# Fitting a nanobody to a DUF541 protein

How does a binder hold a surface where greasy side chains sit beside polar and charged ones? It must cover the first kind without stripping the others of water and leaving them unpartnered. That is the problem posed by a DUF541 domain-containing protein from Thermoplasmata. Nothing here is measured: every structure and every effect on binding is a model's prediction.

Target: MDKTITVTGSGTAYATPDAAVVNGEIIGTVADYSEAVRSSAEALTSIRKSIGEAGFDMDDLKTTNFSVDTVYKNGSAGTAEFAGYRYMHGISITTDADGESLGRLLQALTSCSQAPEFRVSYIVRDPSEPMREARQAAVKDAKHRARELALAADVKLGGIVSISYASNNCSVSPRARMFSAMAVDAVPKDAEFHDSVTIQWEII

Starting nanobody: QVQLQESGGGLVQAGGSLRLSCAASGSVFSKSLMGWYRQAPGKQREFVAISISGLIIYAGSVKGRFTISRDNAKNTVYLQMNSLEPEDTAVYYCNVATKRGSYWGQGTQVTVSA

Predicted starting complex, target first:
């Protein structure tokens, strides 16, 4: 049986967000189900028109989900009475992270008659370089740890036996802003990219 | 309907400070977008700052020098302008965006001399 050292290395890289994603929900309550679909479509059309007038591409507004739930209200003697259908239509649009672009978009969204409730997240459009850097750092960390272990154990590292890496090992810490009672300057923090790798060496 | 009245403009030397106020009459919710825009002679109106539901956004040219704040009890938005430069010379407009539409004030002149 071969003697081995197995280590997991981790690495981190950073990148400055260059885009903002506005995720919103169009919400309304109507008397019947088919009316929910029509009302949601009318609201979406209004929102698209508003962002188009503000200089955005209307086709950049994407639908993310759609749901309809039954709503009840208190009736006579405390009974529940049917109050309609509540629709929730998720939308998303991405713009440049600068204040001028995001401010123009938010003004357009809030000026619609059925303005969505929204949140803003800052992202890196192309994460390939920071993800590569994090992966390289993870490999270097694994090699360093293996050398430390070999030295402490009074053995020598041999060849690499295996490298184990899952396709979803790299993670990113996205910055999302939820609206709150406290006013906060929306300055994007660097996105943090984490990766890990497990490497097995022979020892001599 | 919403009517807006700006005040606090004037003439100031470079490096100086001014505080703009915009009082809104009518119904304004604490979640409405309130903000400041400016227009220099011969230029298009440009974004300065907005405040909506605790989110504050500045134009890059004023970030770190200008501060937006609001007093929802008084339906008033403020713009504290520090370290003023001649390039900040413009008419400053207050904006409120609601579900019923976007409302603008008449503007207040800010002039920054070298």
């Amino acid at each position: 049986m071969d003697k081995t050292i197995t280590v997991t290395g981790s690495g981190t890289a950073y990148a400055t967000p260059d885009a903002a994603v506005v995720n919103g929900e169009i919400i309304g309550t109507v008397a019947d189900y088919s009316e929910a679909v029509r009302s949601s479509a009318e609201a979406l059309t209004s929102i698209r028109k508003s962002i188009g007038e503000a200089g955005f591409d209307m086709d950049d507004l994407k639908t993310t989900n759609f749901s309809v739930d039954t709503v009840y209200k208190n009736g006579s003697a405390g009974t529940a009475e049917f109050a309609g259908y509540r629709y929730m239509h998720g939308i998303s649009i991405t713009t440049d992270a600068d204040g001028e672009s995001l401010g123009r978009l938010l003004q357009a969204l809030t000026s619609c008659s059925q303005a969505p409730e929204f949140r803003v997240s800052y992202i890196v459009r192309d994460p390939s370089e920071p993800m590569r850097e994090a992966r390289q750092a993870a490999v270097k960390d694994a090699k360093h740890r293996a050398r430390e272990l070999a030295l402490a154990a009074d053995v020598k590292l041999g060849g690499i036996v295996s490298i184990s890496y899952a396709s979803n090992n790299c993670s990113v810490s996205p910055r999302a802003r939820m609206f709150s009672a406290m006013a906060v300057d929306a300055v994007p923090k660097d996105a943090e990219f984490h990766d890990s790798v497990t490497i097995q060496w022979e020892i001599i | 309907q919403v009517q807006l009245q700006e005040s606090g403009g004037g003439l100031v030397q470079a490096g100086g400070s001014l505080r703009l106020s915009c009082a809104a009459s009518g119904s304004v919710f604490s979640k409405s977008l309130m903000g400041w825009y400016r227009q220099a002679p011969g230029k298009q109106r440009e974004f300065v700052a907005i405040s909506i539901s605790g989110l504050i956004i500045y134009a890059g040219s004023v970030k770190g020098r200008f501060t937006i704040s609001r007093d929802n009890a008084k339906n008033t938005v403020y713009l504290q302008m520090n370290s003023l430069e001649p390039e900040d010379t413009a008419v400053y407009y207050c904006n409120v965006a609601t579900k019923r539409g976007s409302y603008w004030g008449q503007g207040t002149q800010v002039t920054v001399s070298a």

Numbering is sequential along each chain, rather than by an antibody scheme. The site includes a target helix spanning Gly99 to Ser111 and a strand carrying Glu117, Phe118 and Val120. Each round edits the nanobody and compares it with the best design so far, the parent sequence.

## Round 1

Q: Would Leu33→Gln + Asn95→Gly hurt the binder's predicted grip?

A: Yes, badly. The parent's Leu33, in CDR1, packs against target Leu106, Gln107 and Thr110, while Asn95, in CDR3, hydrogen-bonds to Gln107. The variant cannot be placed reliably. Making the first side chain polar and deleting the second may loosen the hold on the helix.

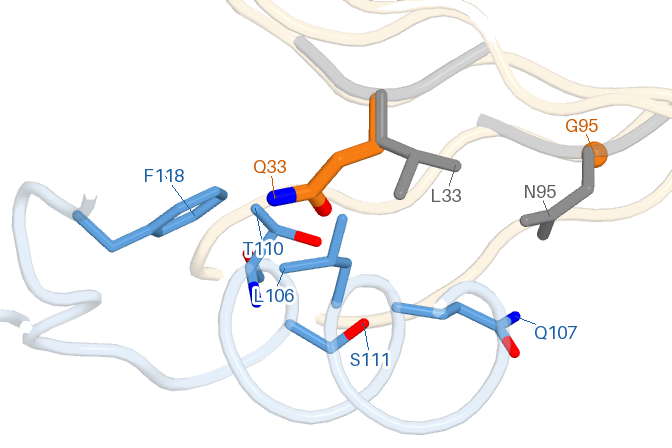
Leu33→Gln + Asn95→Gly overlaid on the parent's pose near target Leu106 and Gln107, with old side chains gray, new ones orange and target residues blue. The close-ups each come from a single predicted structure, whose polar contacts are dashed; the discussion ignores those that don't recur across predictions.

## Round 2

Q: In deciding what to keep, should we expect Ile57→Phe + Tyr58→Gln to bind worse than the parent sequence?

A: Yes, far worse. In CDR2, Ile57 rests on target Gly99 and Leu102, and Tyr58 grazes Gly99. No dependable pose emerges. A rigid ring may crowd the helix, though losing the tyrosine could matter too.

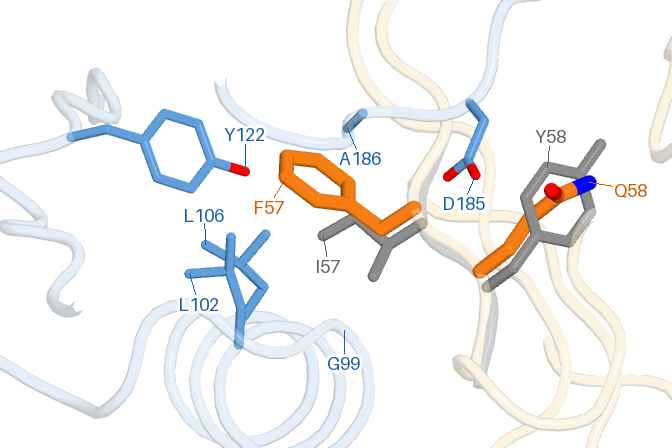
Ile57→Phe + Tyr58→Gln near target Gly99 and Leu102.

## Round 3

Q: Would Ile56→Glu + Ile57→Val make a stronger or a weaker candidate?

A: Stronger, by prediction, and it becomes the parent sequence. Val57 keeps isoleucine's contacts with target Gly99 and Leu102. Ile56 packed on target Ala183 and made backbone hydrogen bonds to Val184 and Ala186; Glu56 simply lies against Val184.

Elsewhere, binder Lys31 gains a salt bridge to target Glu117 and binder Leu55 meets Val120, while binder Lys63 leaves Val187. The benefit may come from this resettling toward the strand, but neither edit can be credited alone.

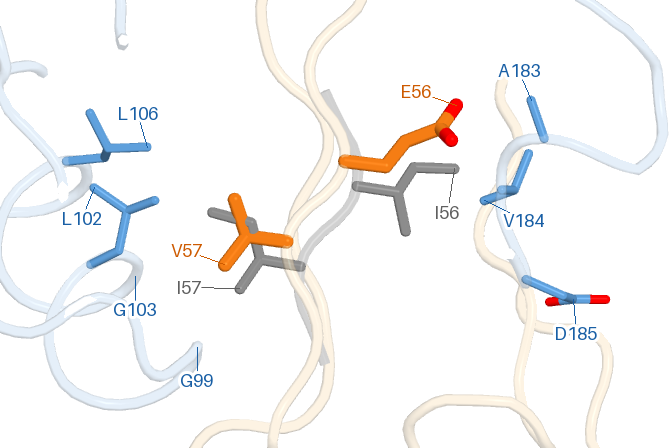
Ile56→Glu + Ile57→Val near target Gly99, Leu102 and Val184.

## Round 4

Q: Would the binder bind better or worse after Leu33→Gln + Ile52→Trp?

A: Much worse, the model suggests. Leu33 covers the helix, and CDR2's Ile52 sits against target Thr110 and Phe118. With a polar amide at one position and a bulky double ring at the other, the binder finds no convincing placement. Either could spoil the fit.

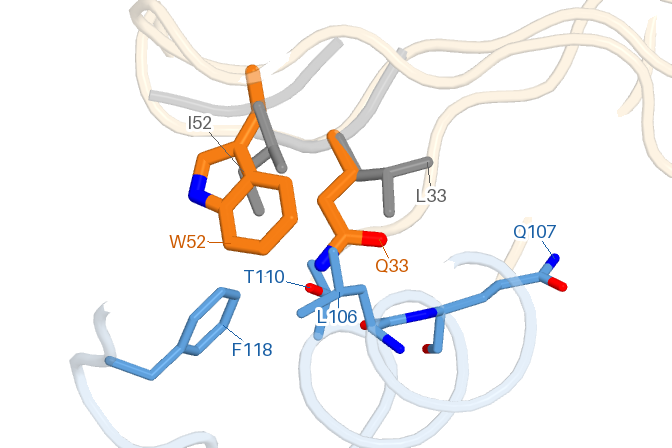
Leu33→Gln + Ile52→Trp overlaid on the parent's pose near target Thr110 and Phe118.

## Round 5

Q: Is binding lost with Val57→Glu + Ala97→Val?

A: Yes, predicted binding falls sharply. The parent's Val57 touches target Gly99 and Leu102, and its Ala97, in CDR3, touches Thr110. The variant's pose is uncertain. Glutamate would put a charge against a greasy patch, and valine may be too broad for alanine's place.

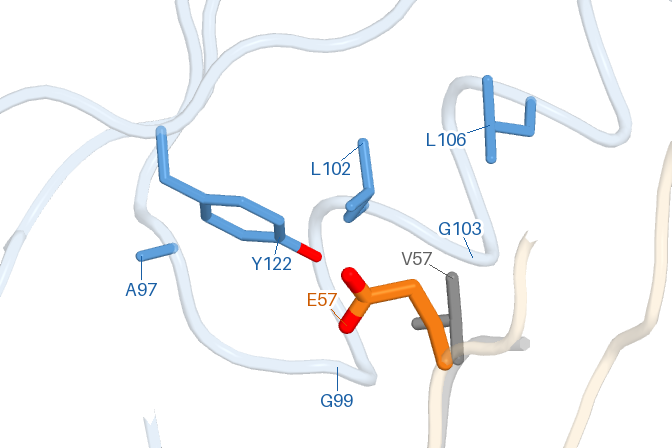
Val57→Glu overlaid on the parent's pose near target Gly99 and Leu102.

## Round 6

Q: Would Ile52→Val + Ser53→Arg hurt the binder's grip?

A: No, the predicted grip improves, and both edits carry forward. Val52 gives up isoleucine's contact with target Thr110 but stays on Phe118. Its CDR2 neighbour Ser53 has no lasting contact in the parent, whereas Arg53 packs along Glu117 and Phe118 and forms a salt bridge with Glu117. A long chain with a positive tip suits this aromatic and acidic pair, a plausible explanation although the edits arrive together.

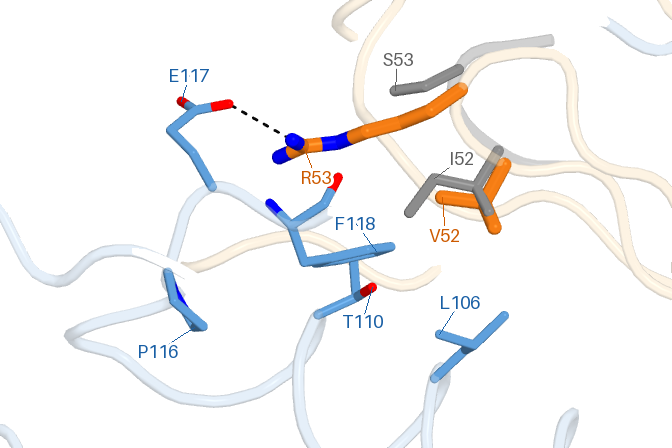
Ile52→Val + Ser53→Arg near target Glu117 and Phe118.

## Round 7

Q: Should we expect Val52→Leu + Glu56→Thr to bind worse than the parent sequence?

A: No, about the same, so the parent stays. Leu52 keeps target Phe118 and adds Phe179; Thr56, like the glutamate it replaces, only brushes the target. Binder Lys31, Ala97 and Lys99 gain contacts, but Ile50 loses target Gly103 and Arg53 loses Phe118. These shifts may roughly cancel.

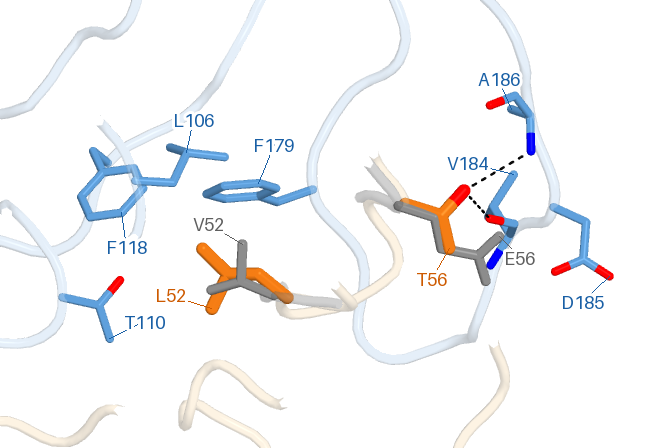
Val52→Leu + Glu56→Thr near target Phe118, Phe179 and Val184.

## Round 8

Q: Would Ile50→Ser + Ala97→Glu make a stronger or a weaker candidate?

A: Far weaker, by prediction. Ile50, in CDR2, covers target Gly103 and Leu106, while Ala97 skims Gln107, Thr110 and Ser111. No trustworthy complex results. Serine would remove hydrophobic cover, and glutamate would add bulk and charge close to the helix.

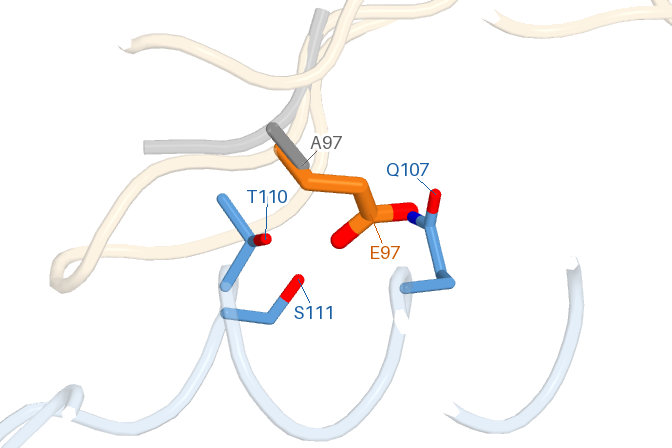
Ala97→Glu overlaid on the parent's pose near target Gln107, Thr110 and Ser111.

## Round 9

Q: Would the binder bind better or worse after Leu55→Met + Tyr58→Asn?

A: Much worse, according to the model, which cannot settle on a pose. The parent's Leu55, in CDR2, packs against target Val120 and Phe179; Tyr58 only grazes Gly99 and Glu100. These contacts hardly explain such a drop, since methionine is also greasy. Both rounds replacing Tyr58 fare badly, so it might support the binder's own loop.

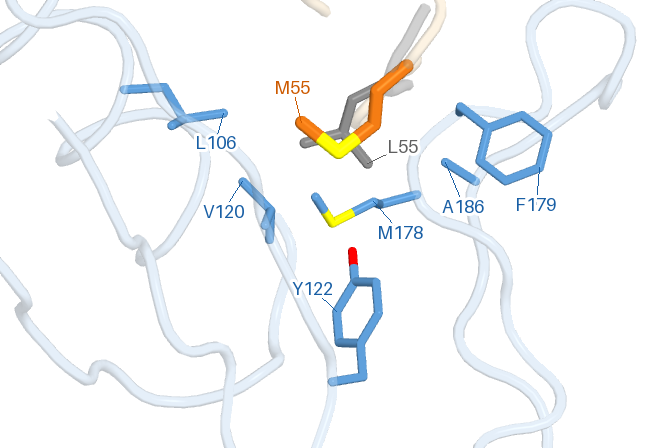
Leu55→Met near target Val120 and Phe179.

## Round 10

Q: Is binding lost with Phe29→Ser + Lys99→Arg?

A: No, predicted binding improves, and this becomes the parent sequence. Position 29, in CDR1, makes no steady contact with either side chain. In CDR3, Lys99 only skims target Thr110 to Ser113, whereas Arg99 packs on Ser113, and binder Ala97 settles onto Thr110. Arginine's broad, flat tip may seat better on this loop, though an indirect effect of Ser29 remains possible.

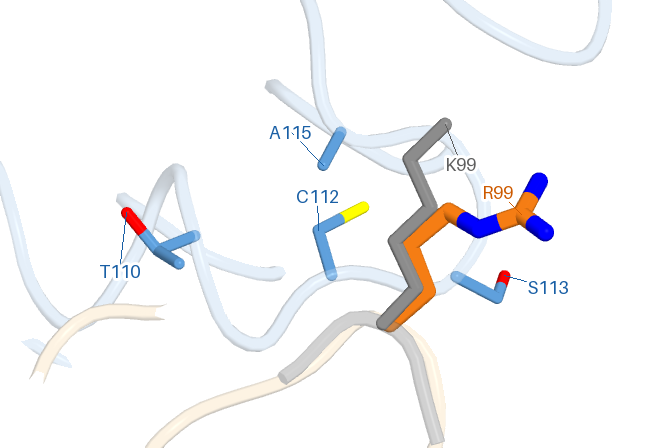
Lys99→Arg near target Thr110 and Ser113.

## Round 11

Q: Would Ser32→Thr + Leu33→Val hurt the binder's grip?

A: Yes, the predicted grip weakens greatly. In CDR1, Ser32 lightly touches target Thr110, while Leu33 spans Leu106, Gln107 and Thr110. The variant has no clear docking position. Valine is hydrophobic but shorter, so reach may matter here; two adjacent side chains branching near the backbone could also strain the loop.

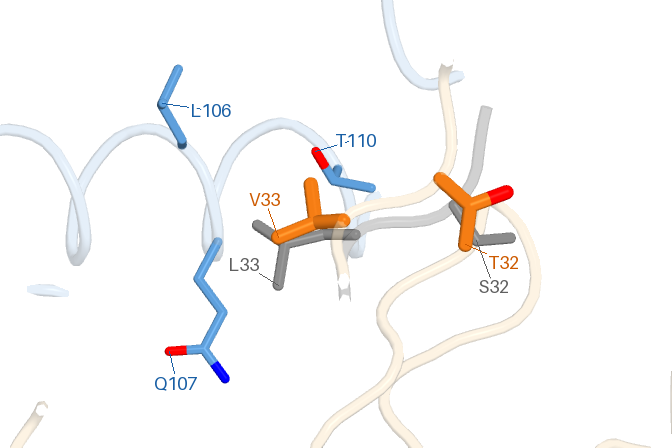
Ser32→Thr + Leu33→Val near target Leu106, Gln107 and Thr110.

## Round 12

Q: Should we expect Val52→Phe + Arg53→Pro to bind worse than the parent sequence?

A: Yes, far worse. Both parent residues lean on target Phe118, and Arg53 also pairs with Glu117. No reliable pose remains. Proline cannot form that salt bridge and constrains the backbone, while phenylalanine may overfill valine's space.

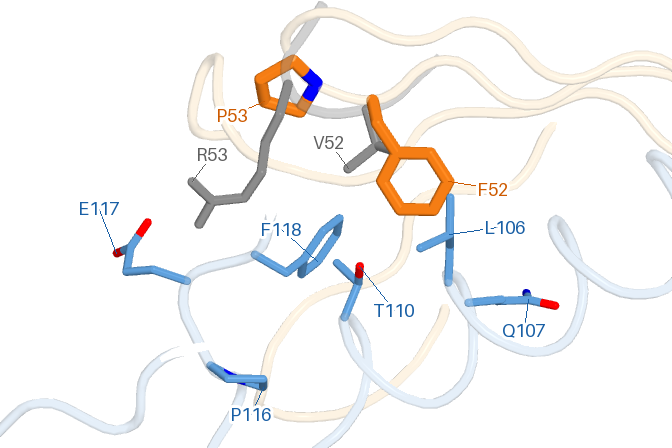
Val52→Phe + Arg53→Pro overlaid on the parent's pose near target Glu117 and Phe118.

## Round 13

Q: Would Leu33→His + Leu55→Pro make a stronger or a weaker candidate?

A: Much weaker, the prediction says, and the binder shifts position. His33 abandons leucine's helix contacts to pack on target Phe118 and hydrogen-bond to its backbone. Pro55 meets Tyr122 and Pro188 in place of Val120.

Binder Tyr37 gains contacts with the helix, but Phe47 leaves target Gly99 and Glu100, and Lys31 keeps only packing against Glu117, without its salt bridge. The new contacts apparently cannot repay the lost ones.

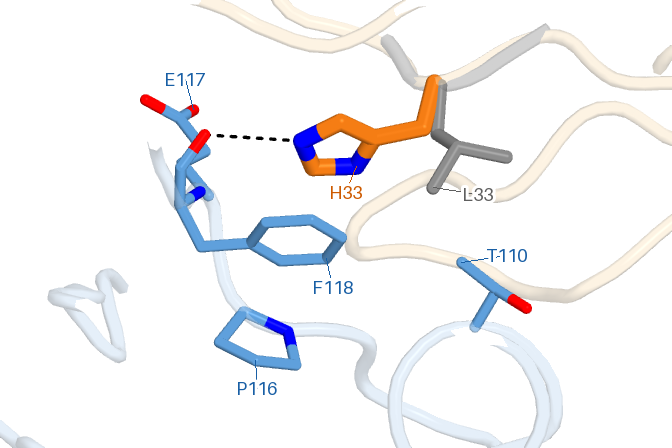
Leu33→His near target Thr110 and Phe118, with the old binder overlaid on the new pose.

## Round 14

Q: Would the binder bind better or worse after Val52→Gly + Thr98→Asp?

A: Worse, by prediction. Gly52 loses valine's contact with target Phe118, while CDR3's Asp98, like threonine, only brushes the area around Thr110. Binder Arg53 also loses its packing and salt bridge with Glu117, and Leu33 slips off Gln107. Valine may therefore help position its neighbours, although the added negative charge could contribute to the decline.

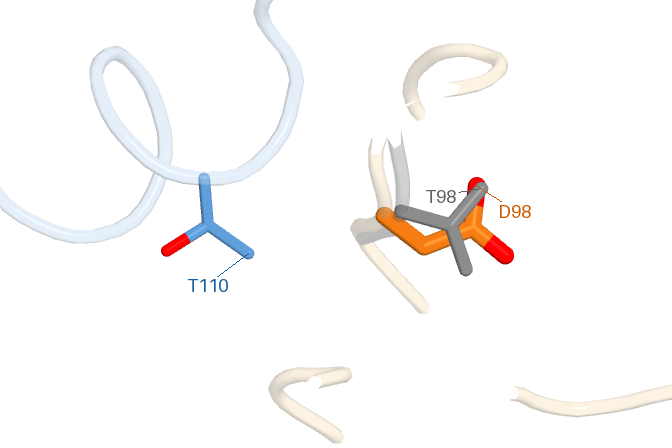
Thr98→Asp beside target Thr110.

## Round 15

Q: Is binding lost with Leu33→Arg + Ala59→Met?

A: Yes, predicted binding drops steeply, leaving the pose unresolved. CDR2's Ala59 makes only glancing contact with target Glu100, whereas Leu33 lies squarely on the helix. Arginine would bring a long, charged side chain against target Leu106, which seems the likelier problem, though methionine also adds bulk.

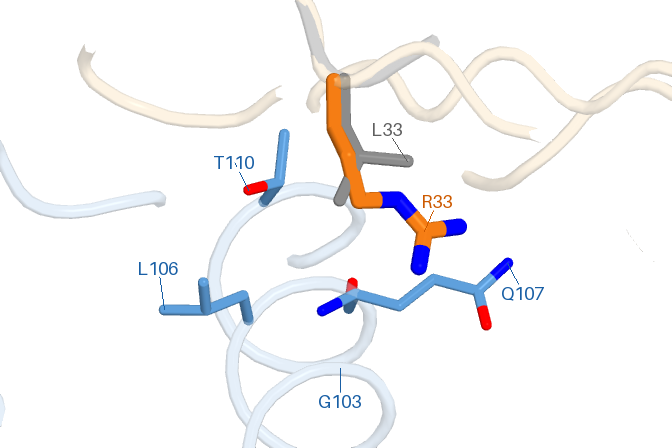
Leu33→Arg overlaid on the parent's pose near target Leu106, Gln107 and Thr110.

## Round 16

Q: Would Val52→Gln + Arg53→Trp hurt the binder's grip?

A: Yes, severely, in the model, which finds no credible placement. Glutamine would replace valine's greasy contact on target Phe118 with a polar group. Tryptophan could in principle pack there, but it lacks arginine's charge for Glu117.

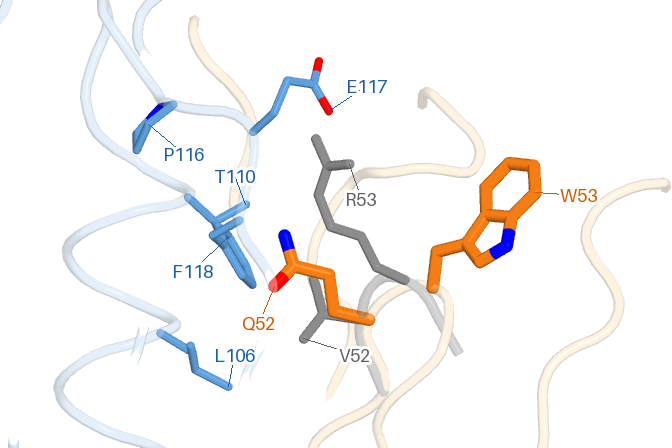
Val52→Gln + Arg53→Trp overlaid on the parent's pose near target Glu117 and Phe118.

## Round 17

Q: Should we expect Glu56→Asp + Asn95→Arg to bind worse than the parent sequence?

A: Yes, far worse, and the pose becomes uncertain. The parent's Glu56 has no lasting contact, and aspartate keeps its charge. Asn95 hydrogen-bonds to target Gln107, making that edit the likelier cause. Glycine there also accompanies a large loss, so a compact polar side chain may fit best.

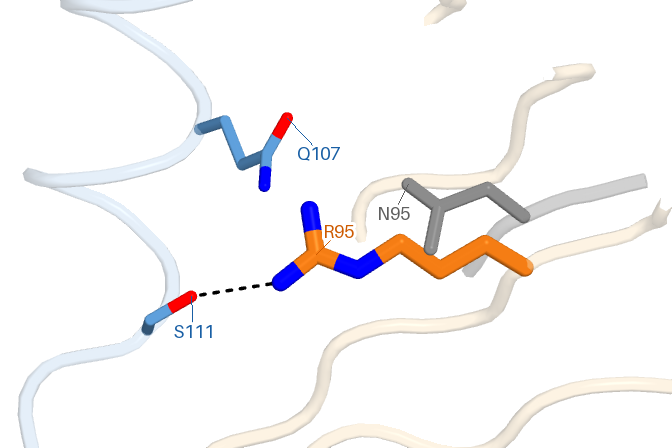
Asn95→Arg near target Gln107 and Ser111.

## What this target wants

The best design comes from round 10 and carries Phe29→Ser + Ile52→Val + Ser53→Arg + Ile56→Glu + Ile57→Val + Lys99→Arg. It is predicted to bind far better than the start, with moderate confidence in its interface.

Final nanobody: QVQLQESGGGLVQAGGSLRLSCAASGSVSSKSLMGWYRQAPGKQREFVAISVRGLEVYAGSVKGRFTISRDNAKNTVYLQMNSLEPEDTAVYYCNVATRRGSYWGQGTQVTVSA

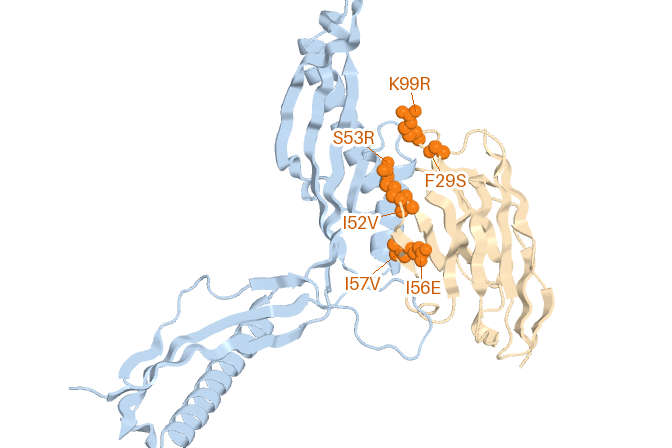
The final complex, with the target pale blue, the binder pale orange and side chains that differ from the start as orange spheres.

The predictions favor hydrophobic cover along the target helix, supplied by binder Leu33, Phe47, Ile50 and Val57, with a small Ala97 against target Thr110 and Ser111. Every variant replacing Leu33 fares much worse, though always alongside another edit. Polar groups complete this face: binder Tyr37, Asn95 and Ser102 hydrogen-bond to target Gln107, and the backbone of binder Gly60 to Glu100.

At the strand, they favor valine or a similar aliphatic residue at binder position 52 against target Phe118, leucine at 55 against Val120, and positive charges at 31 and 53 for Glu117. Binder Arg99 rests on the loop at target Ser113, while position 56 appears more forgiving.

Since the edits come in pairs, individual blame remains an inference. Still, the predictions argue against large rings at binder positions 52 and 57, charged or polar replacements in the hydrophobic contacts, glycine at 52, proline at 53 or 55, extra bulk at 95 or 97, and removing Tyr58.